How do you grip a protein surface where small hydrophobic side chains and glycines sit among charged groups? A binder has to cover the greasy parts closely while giving the charges either a partner or access to water. That is the problem posed by this site on a YlxR domain-containing protein from Actinomycetes.

Target sequence: MSRQGKLERSGRTAPLRTCVGCRVRTVKSELLRTVVVEGAVVPDPRGRLPGRGASLHPSLRCLELAERRKAFPRAFRVEGPLELGALRVYLEGLDVG

The starting design is a 94-residue minibinder: NKPTIDVWEEGDILQVLVFNAKEGIFMNARAKEVDGEIRIYVFILLKKDGYERFGKHTVDIPKPKSLEKLIERTLEIQDKIMKLEVKKFEKLLQ

The predicted pose of the binder on its target:
């Protein structure tokens, strides 16, 4: 009989997700969730927006990699190009202050 | 056709995301305390008719009495900046 207390649920470790830019798998809390709204990829930092999500390290480097690889249309299973301006603006904002 | 507004704190930084994808409006604000005042950084992207306009603004205000007042002031500032930038953008597109 395993321990029934606080330690028995080791399977509750933080879930892992893959960054669509660099393809590194890491803890979900280190990644920015993104969703598509009206053809634009928007940041969803609180994970509250509806729809399929794609995870990205919150860095312009990983955004650039995802853009080059056309990773967002594939991750979201949509046809055609997606607008990335809103996501870029958000990531640029993280560098201030 | 209402904007999406999301407000939260991350550490000591208030963050406010406001967007309306149909209207091509996206704003992100970060408010933090600097030397006893609140510094609010506002980033805005406007899109219309295939064109984009980018804006960055910094506004300092006296520290509000409460988090609720800080949120209110931040949203007011974002709204004022949005209206200013929309007017400029529309003029450029004429």
């Amino acid at each position: 009989m395993s321990r029934q207390g606080k330690l028995e649920r080791s399977g509750r470790t933080a879930p892992l997700r893959t960054c669509v830019g660099c393809r590194v798998r890491t803890v979900k809390s280190e990644l920015l969730r993104t969703v598509v709204v009206e053809g634009a990829v928007v940041p969803d930092p609180r994970g509250r927006l509806p729809g399929r999500g794609a995870s990205l390290h919150p860095s312009l480097r990983c955004l650039e990699l995802a853009e080059r690889r056309k990773a967002f249309p594939r991750a979201f299973r949509v046809e055609g190009p997606l607008e990335l301006g809103a996501l870029r603006v958000y990531l640029e904002g993280l560098d201030v202050g | 056709n209402k904007p999406t507004i999301d407000v939260w704190e991350e550490g000591d930084i208030l963050q406010v995301l406001v967007f309306n994808a149909k209207e091509g409006i996206f704003m992100n604000a970060r408010a933090k305390e600097v030397d006893g005042e609140i510094r609010i950084y506002v980033f805005i992207l406007l899109k219309k008719d295939g064109y984009e306009r980018f804006g960055k603004h910094t506004v300092d205000i006296p520290k509000p009495k409460s988090l609720e007042k800080l949120i209110e002031r931040t949203l007011e500032i974002q709204d004022k900046i949005m209206k200013l930038e929309v007017k400029k953008f529309e003029k450029l597109l004429q």

All structures and binding outcomes here are computed, and none has been tested experimentally. Each mutant is made from, and compared with, the running best, initially the starting design.

## K47R

K47R versus the running best is a tie in predicted binding. On binder strand 4, Lys47 forms a salt bridge with target Glu83. Arginine keeps the contact but loses the bridge, which suggests that this ion pair is dispensable. Lysine stays.

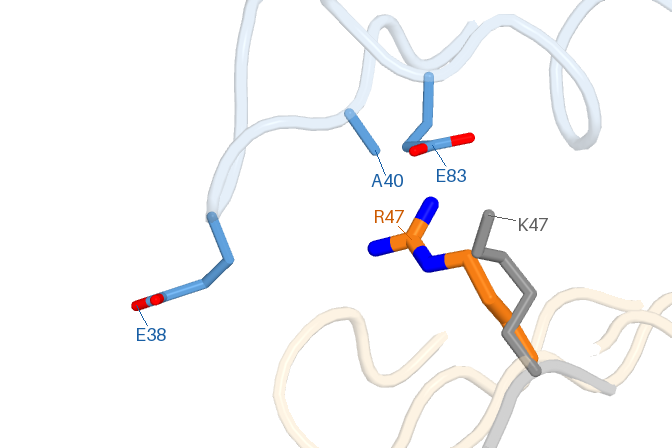
K47R near target Glu38, Ala40 and Glu83, with the old side chain gray, the new one orange and target residues blue. Dashes in these pictures mark polar contacts in a single prediction; the description keeps to bonds found in a majority of the models.

## E52S

The model says E52S greatly strengthens the interface. Glu52, on binder strand 5, holds a negative charge near target Glu83, whereas serine makes no lasting contact, so relief of repulsion is the likely benefit.

Binder strand 1 also changes partners: Asp6 and Val7 let go of target Arg46, while Trp8 and Glu10 meet target Tyr90. E52S is carried forward.

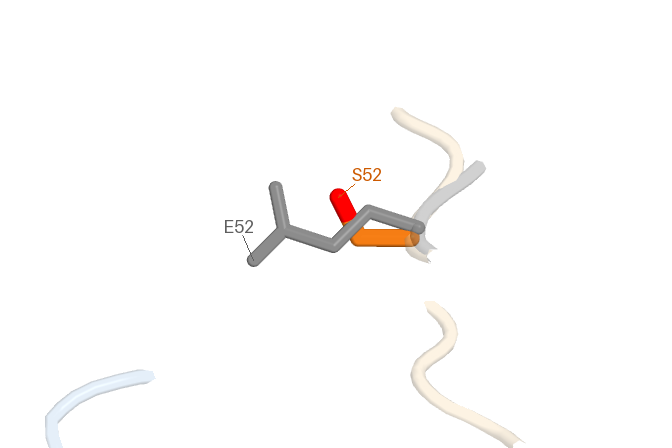
E52S, with the old binder superimposed on the new pose.

## E10W

E10W is predicted to lower affinity. On binder strand 1, Glu10 rests against target Tyr90 and hydrogen-bonds to it. Tryptophan touches target Pro45 and Leu94 instead, and that hydrophobic contact apparently fails to repay the lost interaction.

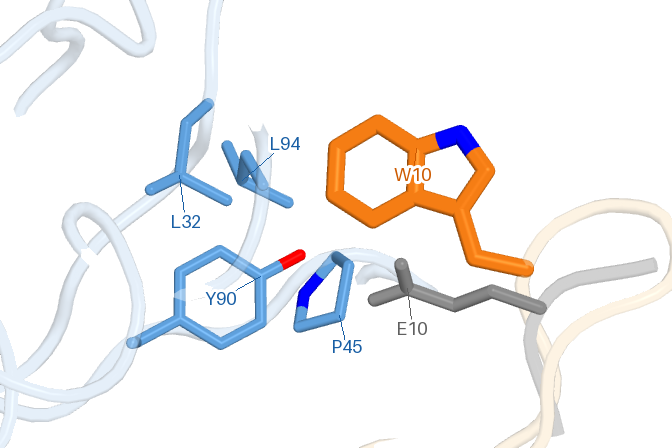
E10W beside target Pro45, Tyr90 and Leu94.

## Q15W

Modelled against the target, Q15W shows a loss in affinity. Gln15, on binder strand 2, touches target Tyr90, and tryptophan extends that reach to Gly93 and Leu94. However, binder Glu10 loses target Tyr90 and binder Arg30 stops packing against target Gly93. The large ring may crowd out useful neighbours.

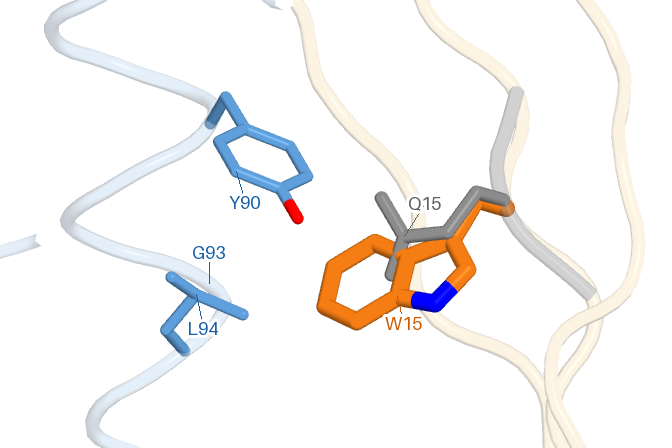
Q15W with target Tyr90, Gly93 and Leu94.

## N28L

The N28L mutant is expected to bind far more weakly than the running best. Asn28, on binder strand 3, lies against target Val89 and Tyr90 and hydrogen-bonds to the Val89 backbone. Leucine is similar in size but cannot make that bond. This is a plausible cause, though the mutant cannot be placed reliably on the target.

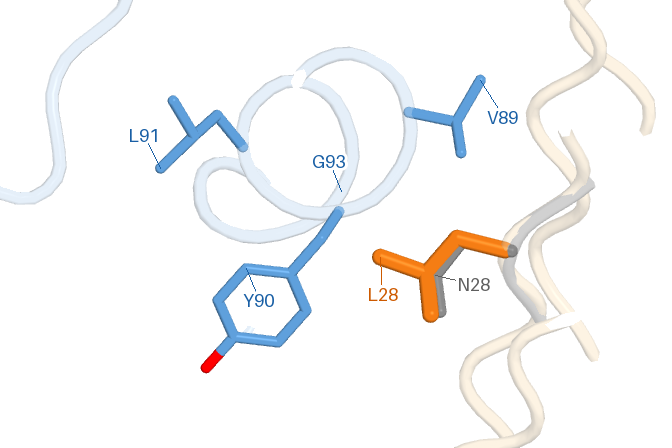
N28L overlaid on the earlier pose, near target Val89 and Tyr90.

## E10Y and F54Y

Modelling E10Y with F54Y suggests poorer binding. Binder Tyr10 gives up glutamate's hydrogen bond to target Tyr90 and finds no stable replacement. On strand 5, binder residue 54 trades contact with target Glu92 for packing and a hydrogen bond with Arg88. The loss at Tyr90 echoes E10W, but neither substitution can be blamed alone.

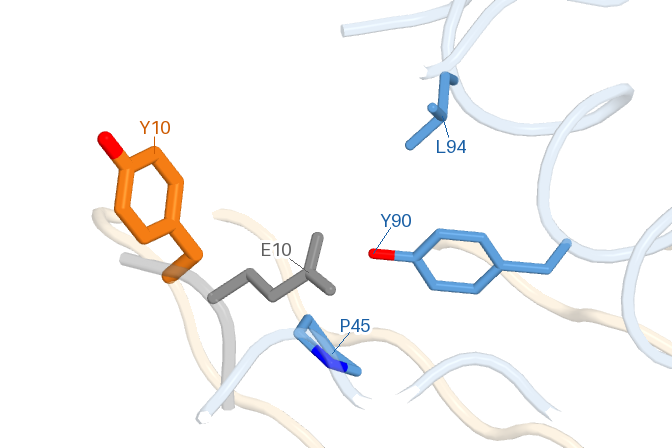
E10Y near target Pro45, Tyr90 and Leu94.

## K87E

K87E against the running best comes out even in predicted binding. Neither side chain at this position on binder helix 1 steadily engages the target, which probably explains why charge reversal is tolerated. The running best is unchanged.

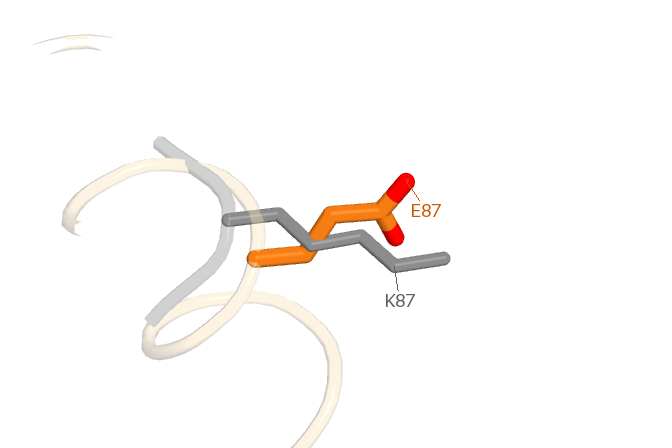
A close view of K87E on the binder.

## M27S

According to the model, M27S weakens the interface sharply. Met27, on binder strand 3, only grazes target Val89, and serine loses that touch, which hardly explains so large an effect. Methionine may support the binder's own structure, since binder Glu10 also parts from target Tyr90, and binder Leu17 shifts from target Pro43 to Pro45.

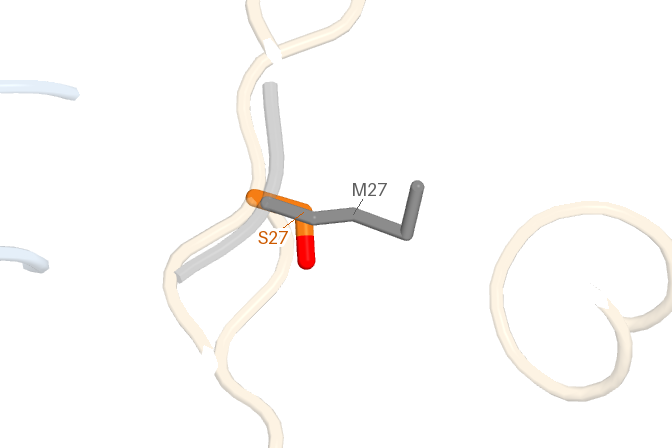
M27S, with the old binder aligned to the new pose.

## L45V

L45V is classed as strongly affinity-lowering in the prediction. Leu45, on binder strand 4, brushes target Gly85, Arg88 and Val89, while the shorter valine meets Ala86. Binder Glu10, Leu17 and Phe26 each lose packing against the target helix. Despite gains elsewhere, the sheet seems to settle into a poorer fit.

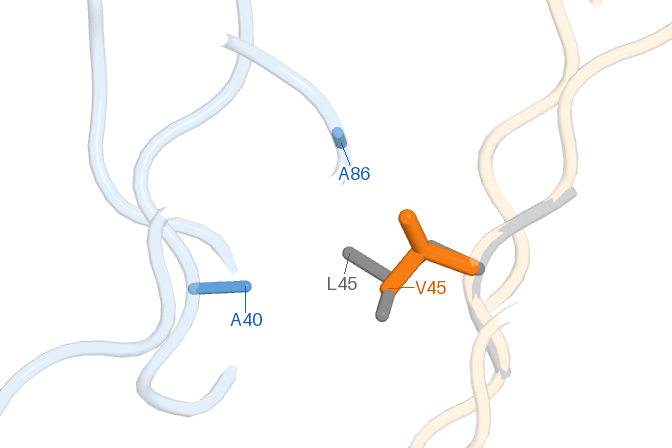
L45V near target Ala40 and Ala86, with the old binder placed on the new pose.

## L17E

Assessed against the target, L17E gives a large computed loss in affinity. Leu17, on binder strand 2, nestles against target Pro43 and Ala86. No dependable binding arrangement emerges with glutamate, probably because burying a charge against these nonpolar residues is costly.

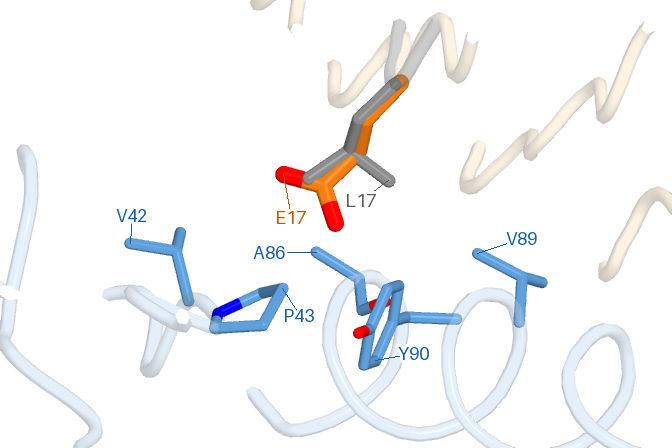
L17E superimposed on the earlier pose, among target Val42, Pro43, Ala86, Val89 and Tyr90.

## F26D

The F26D mutant is predicted to bind about as well as the running best. Phe26, on binder strand 3, covers target Glu83, Gly85, Ala86 and Val89, and aspartate keeps all but Glu83. New contacts, including a hydrogen bond from binder Lys32 to the target Val96 backbone, may offset the missing ring. Phenylalanine is retained.

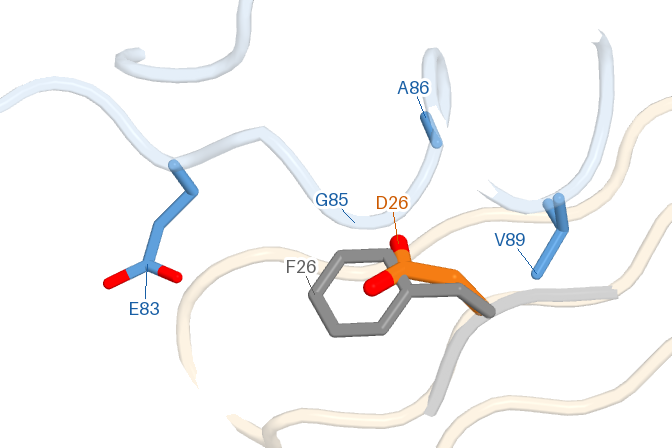
F26D with target Glu83, Gly85, Ala86 and Val89.

## F54R

Calculations on F54R suggest much poorer binding. Phe54, on binder strand 5, leans on target Glu92. Arginine forms a salt bridge with it and touches target Val89. Meanwhile, binder strand 1 loses its Trp8 and Glu10 contacts with target Tyr90 and renews its Asp6 and Val7 bonds to target Arg46. That rearrangement may outweigh the new ion pair.

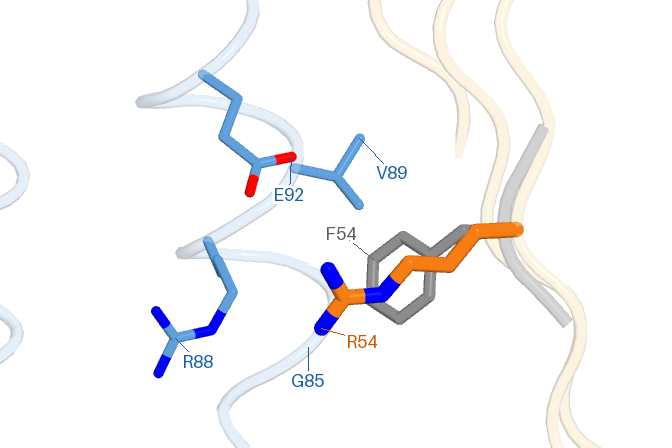
F54R near target Arg88, Val89 and Glu92, with the old binder overlaid on the new pose.

## A21V

A21V versus the running best gives the predicted binding advantage to the mutant. Ala21, in a binder loop, scarcely reaches target Glu83, whereas valine sits against it, plausibly filling a gap. Binder Glu10 also gains contact with target Pro45, and binder Arg30 hydrogen-bonds to the target Gly97 backbone. A21V joins E52S in the running best.

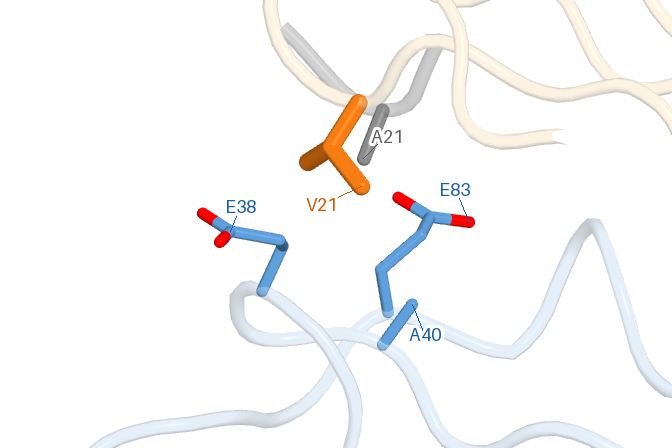
A21V beside target Glu38, Ala40 and Glu83.

## L45S

The model says L45S weakens the interface. Of binder Leu45's light contacts with target Gly85, Arg88 and Val89, serine keeps only the last. Both nonpolar valine and polar serine fall short here, so leucine's length and shape probably matter.

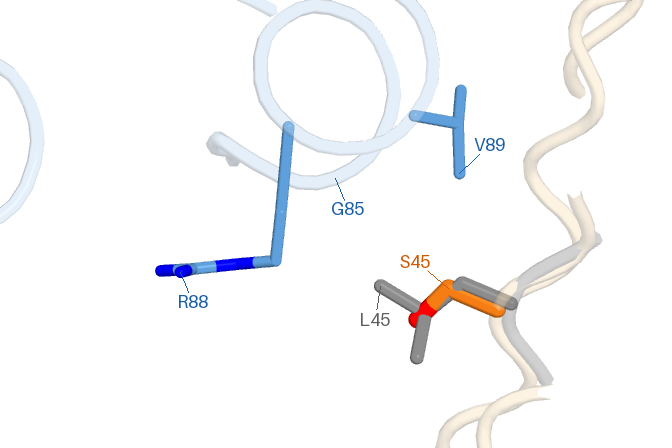
L45S facing target Gly85, Arg88 and Val89.

## D6L and Q15N

Together, D6L and Q15N are predicted to enhance affinity. On binder strand 1, Asp6 only skims target Arg48 and Leu49, while leucine packs against target Val42, as binder Leu17 now does too. Binder residue 15 stays in faint contact with target Tyr90.

Better hydrophobic cover of Val42 is a reasonable explanation, but the substitutions are not tested separately. Both are carried forward.

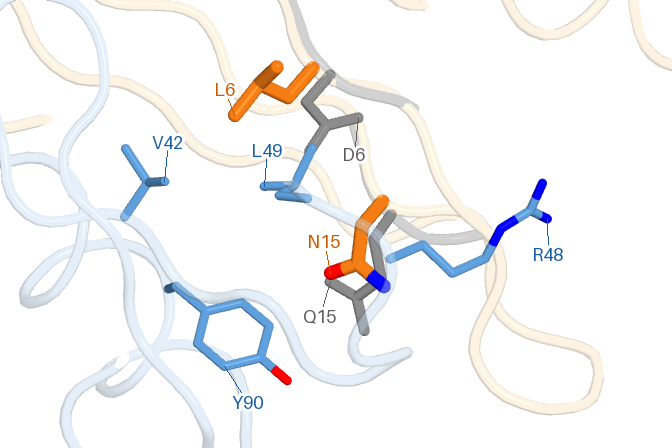
D6L and Q15N with target Val42, Arg48, Leu49 and Tyr90.

## F43K

Modelled against the target, F43K shows essentially no change in affinity. Phe43, on binder strand 4, spans target Val89, Glu92, Gly93 and Val96. Lysine keeps the first two, adding a hydrogen bond to the Glu92 backbone and a salt bridge with target Asp95. Polar gains seem to balance lost contacts, and the substitution is not kept.

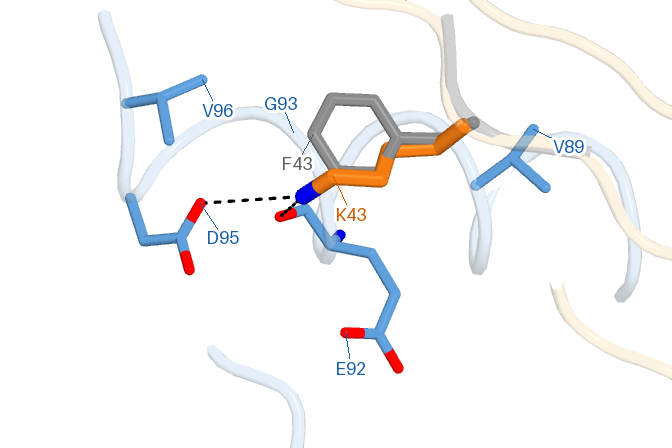
F43K among target Val89, Glu92, Gly93, Asp95 and Val96.

## What this target wants

The best design overall carries D6L, Q15N, A21V and E52S, and is predicted to bind far better than the start, with a confidently modelled interface.

Its sequence: NKPTILVWEEGDILNVLVFNVKEGIFMNARAKEVDGEIRIYVFILLKKDGYSRFGKHTVDIPKPKSLEKLIERTLEIQDKIMKLEVKKFEKLLQ

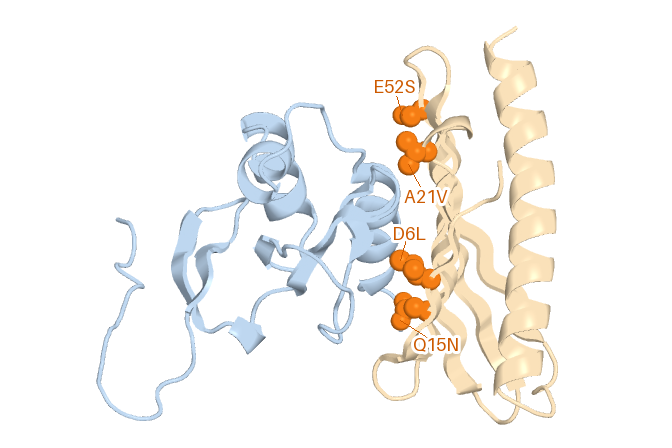
The final complex, with the target pale blue, the binder pale orange and side chains that differ from the start as orange spheres.

The predictions favor a binder sheet with a hydrophobic patch, where Leu6, Trp8, Leu17 and Phe19 cover the target around Val42, Pro43, Pro45 and Ala86. Beside it, they favor well-placed polar groups: binder Glu10 hydrogen-bonding to target Tyr90, Asn28 against target Val89 and Tyr90, and Arg30 reaching the target Gly93 backbone. Around target Glu83, they prefer valine to alanine at binder position 21 and neutral serine to glutamate at 52.

Binder Met27 and Leu45 look worth keeping despite their sparse contacts, while positions 26 and 43 tolerate the charged replacements tried. The predictions argue against a negative charge at binder position 17, leucine at 28, tryptophan at 10 or 15, and arginine at 54. A new local contact offers little when it costs the binder its modelled hold on target Tyr90.